# Mutating a nanobody against a Rieske domain-containing protein

The target, a Rieske domain-containing protein: MARFVTVAKADSIQPGQMIKVEIDNLPVAVANVGGAFHAFDDTCTHEDCSLAEGELARTVVTCPCHFAEFDIRTGAVLAPPATVPLKVYPVRVQGNDLQVEF

The starting nanobody, numbered sequentially along its chain: QVQLVESGGGLVQAGGSLRLSCAASGSISSAYISGWYRQAPGKQRELVAAISSKGFIYYADSVKGRFTISRDNAKNTVYLQMNSLKPGDTAVYYCNLKMVLNDERADYWGQGTQVTVSS

Folding the sequences together gives this model.
């Protein structure tokens, strides 16, 4: 059963920033885009590179290894070499608790 | 709207060097990726080198160790230094800037500059 997991304080992630968290020992990236939060698999679907360590431009994340690009709202691949979408996760803020449905 | 003008292409003998320049009509610091692509006759356009606004750099395996991408934000210019050129590097080289406008990707392309490497 999916559940909401508190992963960070919402005010600890500034607009334009990403962090990597672990939920059930799996890496999940969380991005703040203009005050809206997005959660997605941190591991690039092309090779095992951390997306949270890459480049965030609004809703576009670029993997630092081979420059695959994804839309973090949907997980869609926007540029190769990745061919498989990211899994994206619902996010909510309760008080100052940022929670991911995992 | 950003306009890109490539220069520095030409004919060169194998083993030689060329430096490509891409002058942008606006600030390149807002591009999250700046890059160089090439297209040889009968082939698909391929990414050769790219640099992100945070300074991550990518090179295609075929050019690693021979090509160097750089950018100068003050001059709004992206460079590609091409050393140890091979006939297989013959192509039209295109400059590309990627931006996000209103949460949509925007790709800007130059008209291209021909590089011909003779044996």
């Amino acid at each position: 059963m999916a559940r909401f997991v508190t992963v960070a304080k919402a005010d600890s992630i500034q607009p334009g920033q990403m962090i990597k968290v672990e939920i059930d020992n799996l890496p999940v990236a969380v991005a703040n885009v203009g005050g809206a939060f997005h959660a997605f698999d941190d591991t690039c679907t092309h090779e095992d590179c951390s997306l949270a360590e890459g480049e965030l431009a609004r809703t576009v994340v670029t993997c630092p290894c081979h420059f695959a690009e994804f839309d973090i709202r949907t997980g869609a691949v926007l540029a190769p070499p990745a061919t498989v979408p990211l899994k994206v996760y619902p996010v909510r803020v309760q008080g100052n608790d940022l929670q991911v449905e995992f | 709207q950003v306009q890109l003008v490539e220069s520095g292409g030409g004919l060169v003998q194998a083993g030689g060097s060329l430096r490509l320049s891409c002058a942008a009509s606006g600030s390149i610091s807002s591009a999250y990726i700046s890059g160089w692509y090439r297209q040889a006759p009968g082939k698909q356009r391929e990414l050769v080198a790219a640099i992100s606004s945070k300074g991550f750099i990518y090179y295609a395996d075929s050019v690693k160790g021979r090509f160097t991408i750089s950018r100068d934000n003050a001059k709004n210019t992206v460079y590609l230094q091409m050393n140890s050129l091979k006939p297989g590097d013959t192509a039209v080289y295109y400059c590309n800037l990627k931006m996000v406008l209103n949460d949509e990707r925007a790709d800007y392309w130059g008209q291209g500059t021909q590089v011909t490497v003779s044996s």

All structures here were computed, and each mutation's effect was inferred from a model rather than measured.

## Design 1: I33T + S53I

The I33T + S53I mutant was predicted to bind about as well as the starting nanobody and was not kept. In CDR1, threonine still met target F67 but lost target T62. In CDR2, isoleucine replaced the serine's hydrogen bond to target E55 with nonpolar contact, so that bond appeared dispensable.

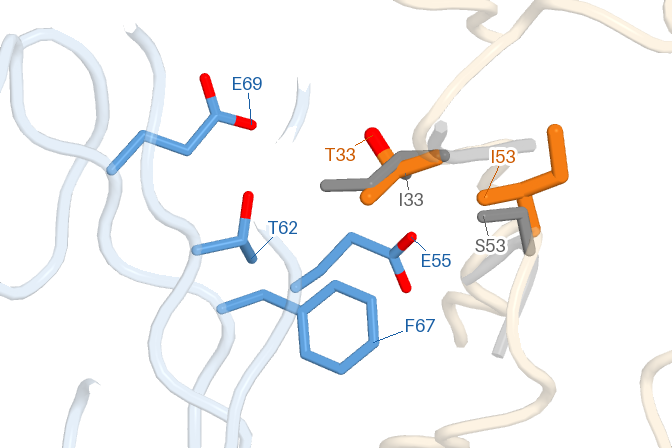
I33T + S53I near target E55, T62 and F67, with old side chains gray, new ones orange and target residues blue. Only one of the repeated predictions is pictured each time, with dashes for its possible hydrogen bonds; the text goes by what most predictions agree on, which may be fewer bonds.

## Design 2: I33T + V100W + R105V

I33T + V100W + R105V greatly destabilized the modelled complex. In CDR3, tryptophan exchanged target A57 for T59, while valine gave up the arginine's salt bridge to target E69 and its contacts with L78. Binder Y32 also lost E69. Since I33T had been tolerated in design 1, I suspect the CDR3 pair, which left that carboxylate with fewer partners.

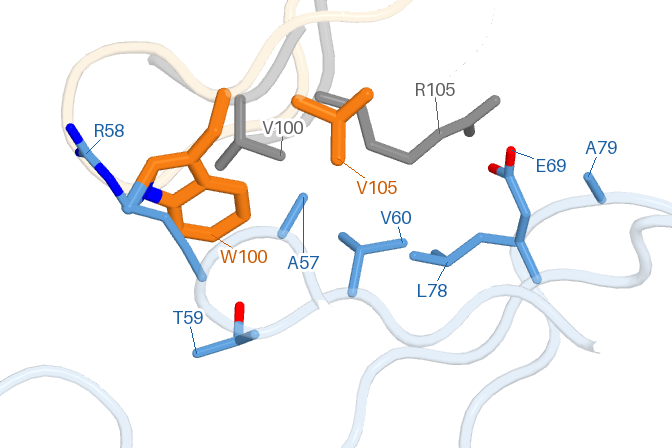
V100W + R105V beside target A57 to V60, E69 and L78.

## Design 3: S53A + K54R

According to the prediction, S53A + K54R made the binder no better or worse at holding the target. Alanine only grazed target E55, again suggesting that the serine hydroxyl was optional. Arginine preserved the lysine's hydrogen bonds to target G54 and E55, the latter made through the binder's backbone. The starting sequence stayed.

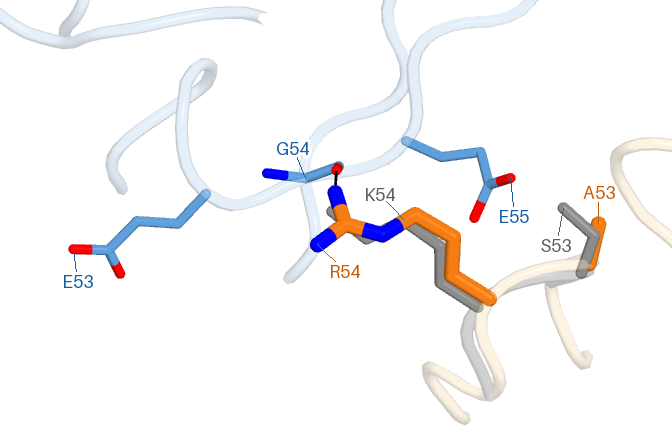
S53A + K54R beside target E53, G54 and E55.

## Design 4: K54Y + Y58H + D103P

K54Y + Y58H + D103P made for a much worse predicted binder. The model could not place it reliably, so only the old contacts offered clues. The mutations removed a positive charge beside target E55, shrank the ring against target H66 and F67, and eliminated the acid paired with target R58.

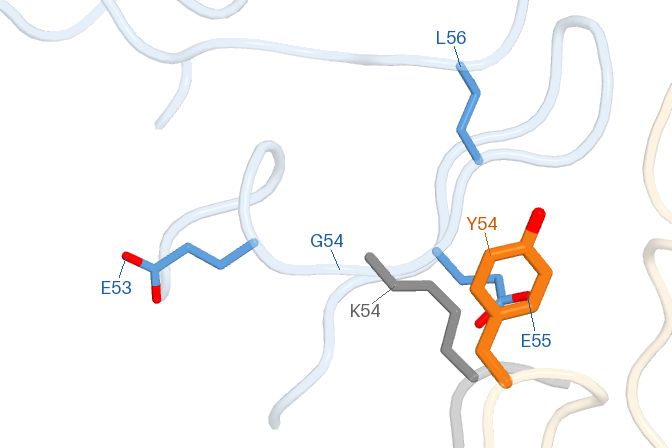
K54Y near target G54 and E55, with the variant laid onto the earlier design's pose.

## Design 5: Y32H + I33L

Against the best design so far, still the original, Y32H + I33L lost heavily on predicted affinity. Its placement was uncertain. Binder Y32 had lain against target A57 and V60 and hydrogen-bonded to E69, a reach that histidine may have lacked. Leucine also reshaped the side chain facing target T62 and F67.

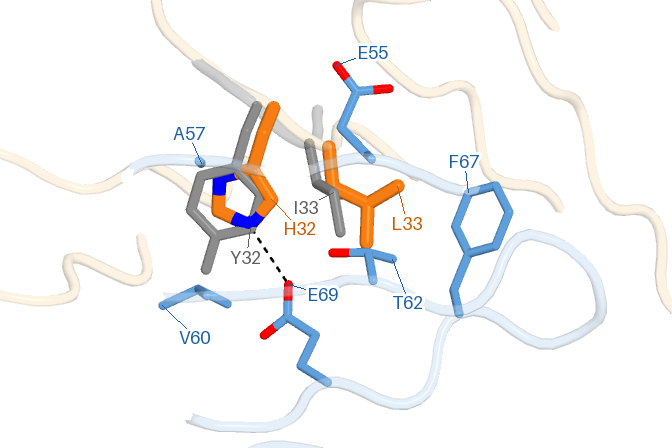
Y32H + I33L near target A57, V60, T62, F67 and E69.

## Design 6: Y32K + I33F + I57N

Y32K + I33F + I57N was computed to be strongly unfavorable and gave no dependable binding geometry. Lysine could in principle have paired with target E69, but it lacked the tyrosine's flat packing surface. Phenylalanine may have crowded target F67, which binder I57 had only brushed.

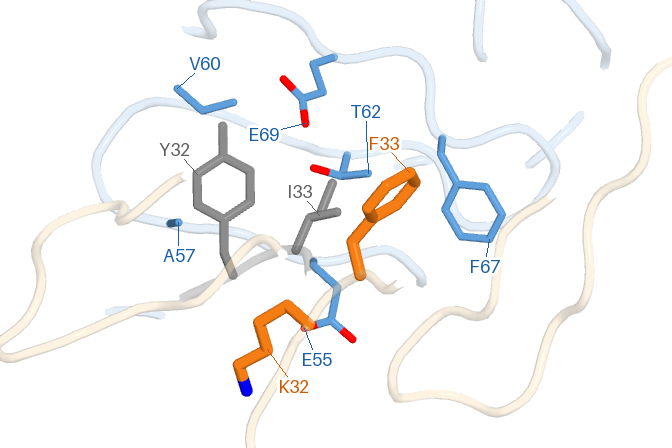
Y32K + I33F near target V60, T62, F67 and E69.

## Design 7: I51M + V100H

The I51M + V100H mutant was expected to bind much like the best design so far, which remained in place. Binder position 51 stayed peripheral, and histidine kept target A57 and R58 but not V60. Binder Y32 slipped from V60 and E69 toward target E55, while binder K54 and R105 gained contacts, perhaps in compensation. Evidently the tyrosine's hydrogen bond was not indispensable.

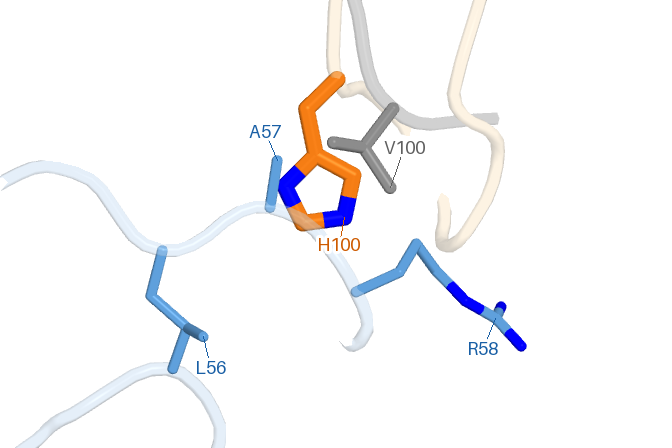
V100H near target A57 and R58, with the old binder laid onto the new pose.

## Design 8: K54R + F56R + N102D

K54R + F56R + N102D destabilized the predicted complex. Binder R56 formed a salt bridge with target E53 but lost the phenylalanine's packing against G54 and F67, and binder Y32 left target V60 and E69. K54R had been tolerated earlier, and binder position 102 made no lasting contact. The likeliest cost was therefore trading hydrophobic contact at 56 for an ion pair.

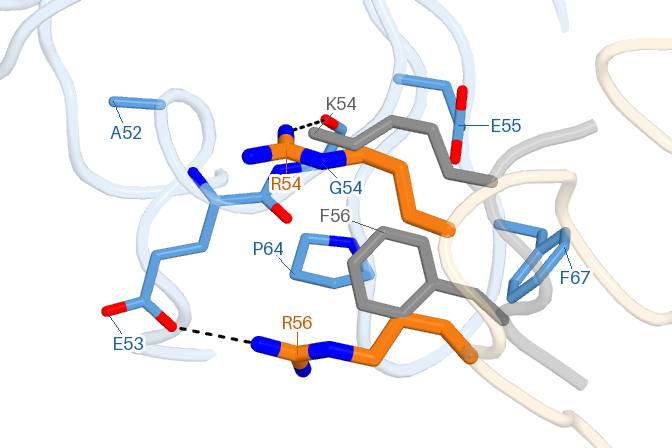
K54R + F56R near target E53, G54, P64 and F67.

## Design 9: Y32N + I51V + K54E

By the model's estimate, Y32N + I51V + K54E made the binder far worse at holding the target. No trustworthy pose emerged. Asparagine removed the ring over target A57 and V60, and glutamate put negative charge near target E53 and E55. Either seemed a likelier cause than trimming the peripheral binder I51.

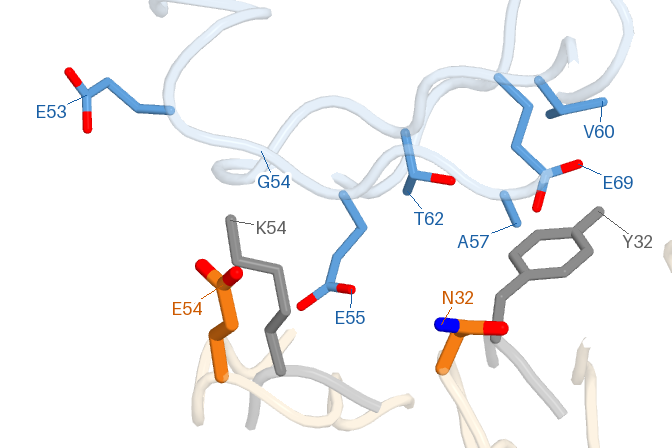
Y32N + K54E near target E53, E55, A57, V60 and E69.

## Design 10: S52G + K54E

S52G + K54E made for a far poorer computed binder, with no well-defined position on the target. Glycine deleted the hydroxyl that had bonded to target E55, while glutamate brought a like charge alongside it. Both plausibly undermined CDR2's hold on that acid.

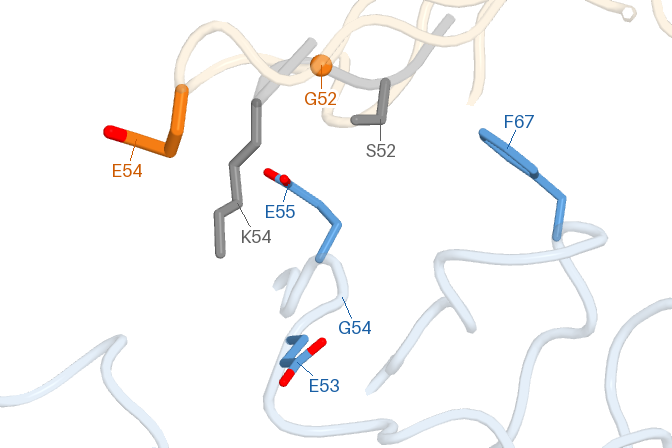
S52G + K54E near target E53, G54, E55 and F67.

## Design 11: A50L + D103S

Against the best design so far, A50L + D103S roughly tied on predicted affinity and was not carried forward. Leucine touched target F67 as alanine had, and serine replaced the salt bridge to target R58 with a hydrogen bond. A neutral polar partner apparently sufficed for that arginine.

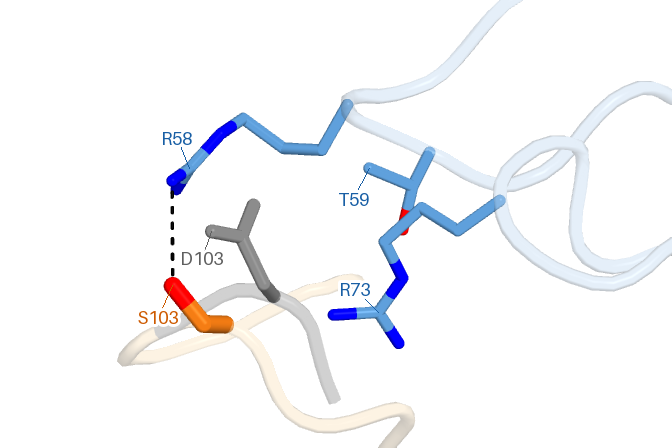
D103S beside target R58, T59 and R73.

## Design 12: Y32N + Y58W

Y32N + Y58W was predicted to be highly unfavorable, and the model could not settle on a complex. Tryptophan enlarged the ring facing target H66 and F67. Asparagine was probably too short and polar to cover target A57 and V60, although the two effects could not be separated here.

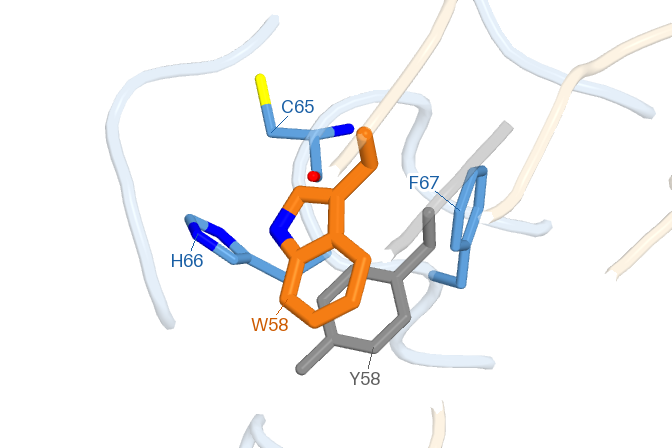
Y58W beside target C65, H66 and F67.

## Design 13: Y32N + F56Y + V100M

The Y32N + F56Y + V100M mutant was expected to bind far less tightly than the best design so far. Its pose was again unreliable. F56Y added only a hydroxyl near target P64, and binder position 100 had already accepted histidine, so suspicion fell mainly on the recurring loss of binder Y32.

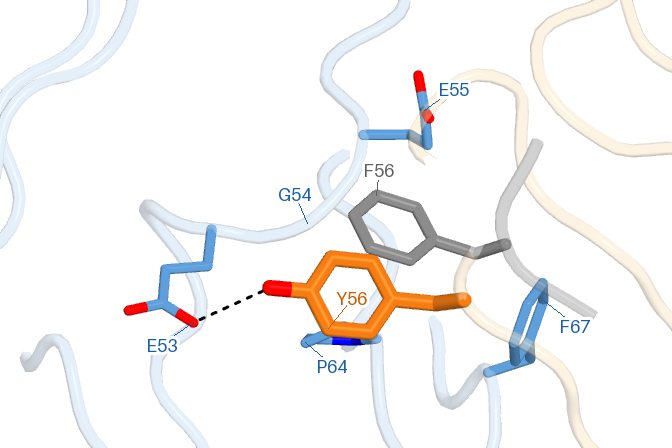
F56Y near target E53, G54, P64 and F67.

## Design 14: S34M + S52T + F56I

S34M + S52T + F56I stabilized the modelled complex and became the best design so far. Threonine kept the hydrogen bond to target E55 and the contact with F67. Isoleucine retained target G54, P64 and F67 but dropped E53, while methionine had no persistent target contact. The β-branched side chains may have fitted better around F67, but the contacts did not reveal the source of the gain.

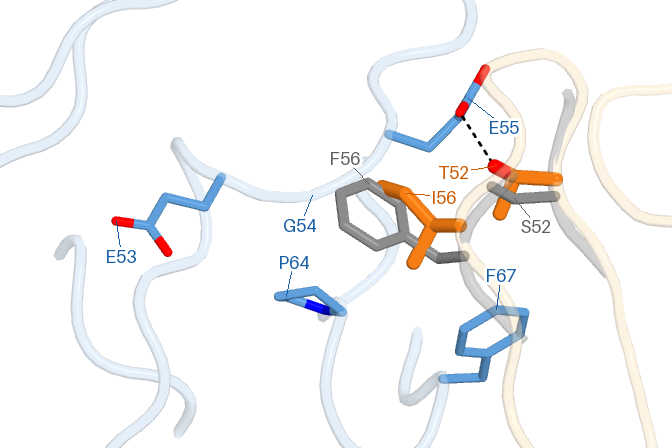
S52T + F56I near target G54, E55, P64 and F67.

## Design 15: T52S + V100E + R105F

According to the prediction, T52S + V100E + R105F left the binder worse at holding the target than design 14. Serine made the same contacts as threonine. Glutamate touched only target R58, without a salt bridge. Phenylalanine lay across target A57, R58 and V60 but abandoned E69 and L78, and binder Y32 lost V60 and E69. As in design 2, nonpolar contact seemed a poor substitute for the arginine.

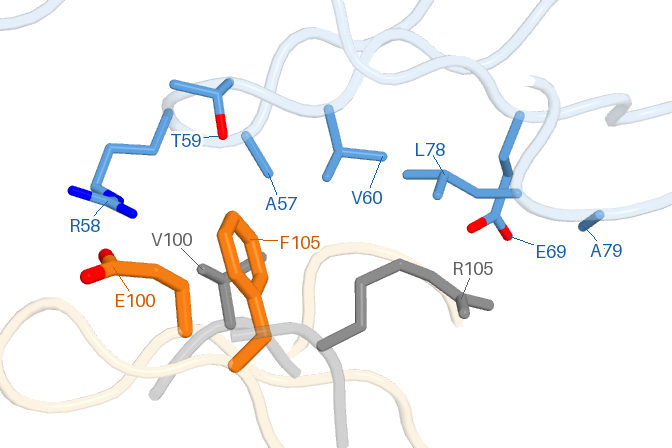
V100E + R105F near target A57, R58, V60, E69 and L78.

## Design 16: I57M + Y58W

I57M + Y58W made for a weaker predicted binder than design 14. Methionine remained marginal to the interface. Tryptophan kept target H66 and F67 and even added a hydrogen bond to the backbone of target C65, so the contacts did not explain the decline.

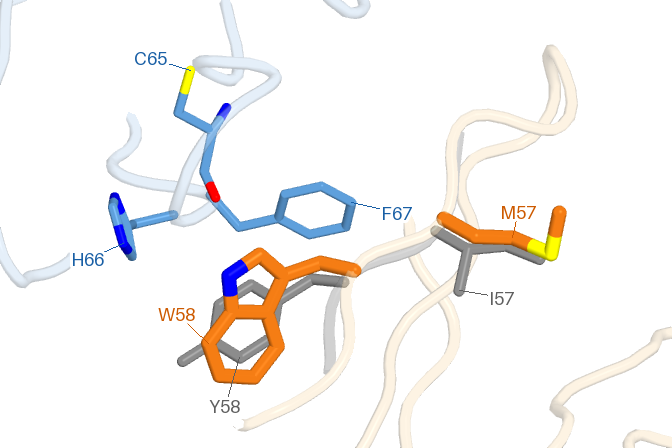
I57M + Y58W near target C65, H66 and F67.

## Design 17: A50V + T52H + K54Y

Against the best design so far, A50V + T52H + K54Y lost by a wide margin on predicted affinity. It could not be positioned with confidence. Binder position 50 had accepted leucine, making valine the lesser suspect. Histidine may have been too bulky between target E55 and F67, and tyrosine again removed the nearby positive charge.

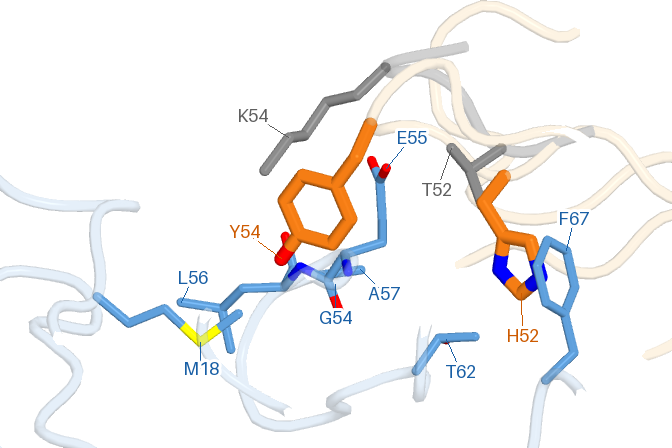
T52H + K54Y near target G54, E55 and F67, with the variant laid onto the earlier design's pose.

## Design 18: I33V + D107E

I33V + D107E was computed to be favorable relative to design 14 and was kept. The smaller valine still reached target T62 and F67, while binder position 107 made no stable target contact. Binder K98 added packing to its salt bridge with target E69, and binder R105 left target V60. The interface may have settled slightly, but neither mutation could be credited alone.

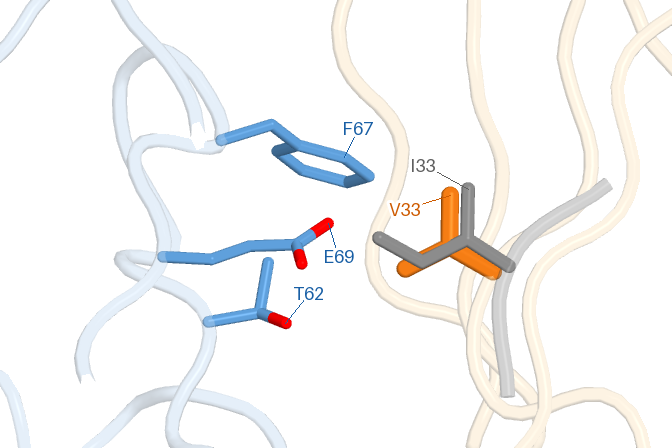
I33V beside target T62, F67 and E69.

## What the target wants from a binder

Design 18 was best overall, carrying I33V + S34M + S52T + F56I + D107E. Its interface was confidently modelled, and it was predicted to bind far better than the start.

Final sequence: QVQLVESGGGLVQAGGSLRLSCAASGSISSAYVMGWYRQAPGKQRELVAAITSKGIIYYADSVKGRFTISRDNAKNTVYLQMNSLKPGDTAVYYCNLKMVLNDERAEYWGQGTQVTVSS

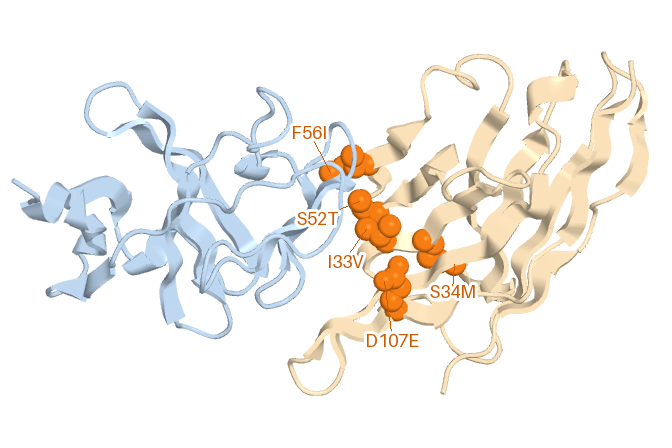
The final complex, with the target pale blue, the binder pale orange and side chains differing from the start as orange spheres.

The predictions favored a largely hydrophobic collar around target F67: valine at binder position 33, alanine or leucine at 50, isoleucine at 56 and tyrosine at 58. Target E55 was best served by a small hydroxyl residue at binder 52 and a basic one at 54. Target E69 was held by binder K98, R105 and Y32, whose ring also covered target A57 and V60. Binder positions 53, 100 and 103 allowed some latitude.

The predictions argued against replacing binder Y32 or R105, and against glycine or histidine at 52, glutamate or tyrosine at 54, arginine at 56 and tryptophan at 58. Every design combined mutations, so these remain inferences. The gains came with modest reshaping that preserved the polar contacts to target E55 and E69.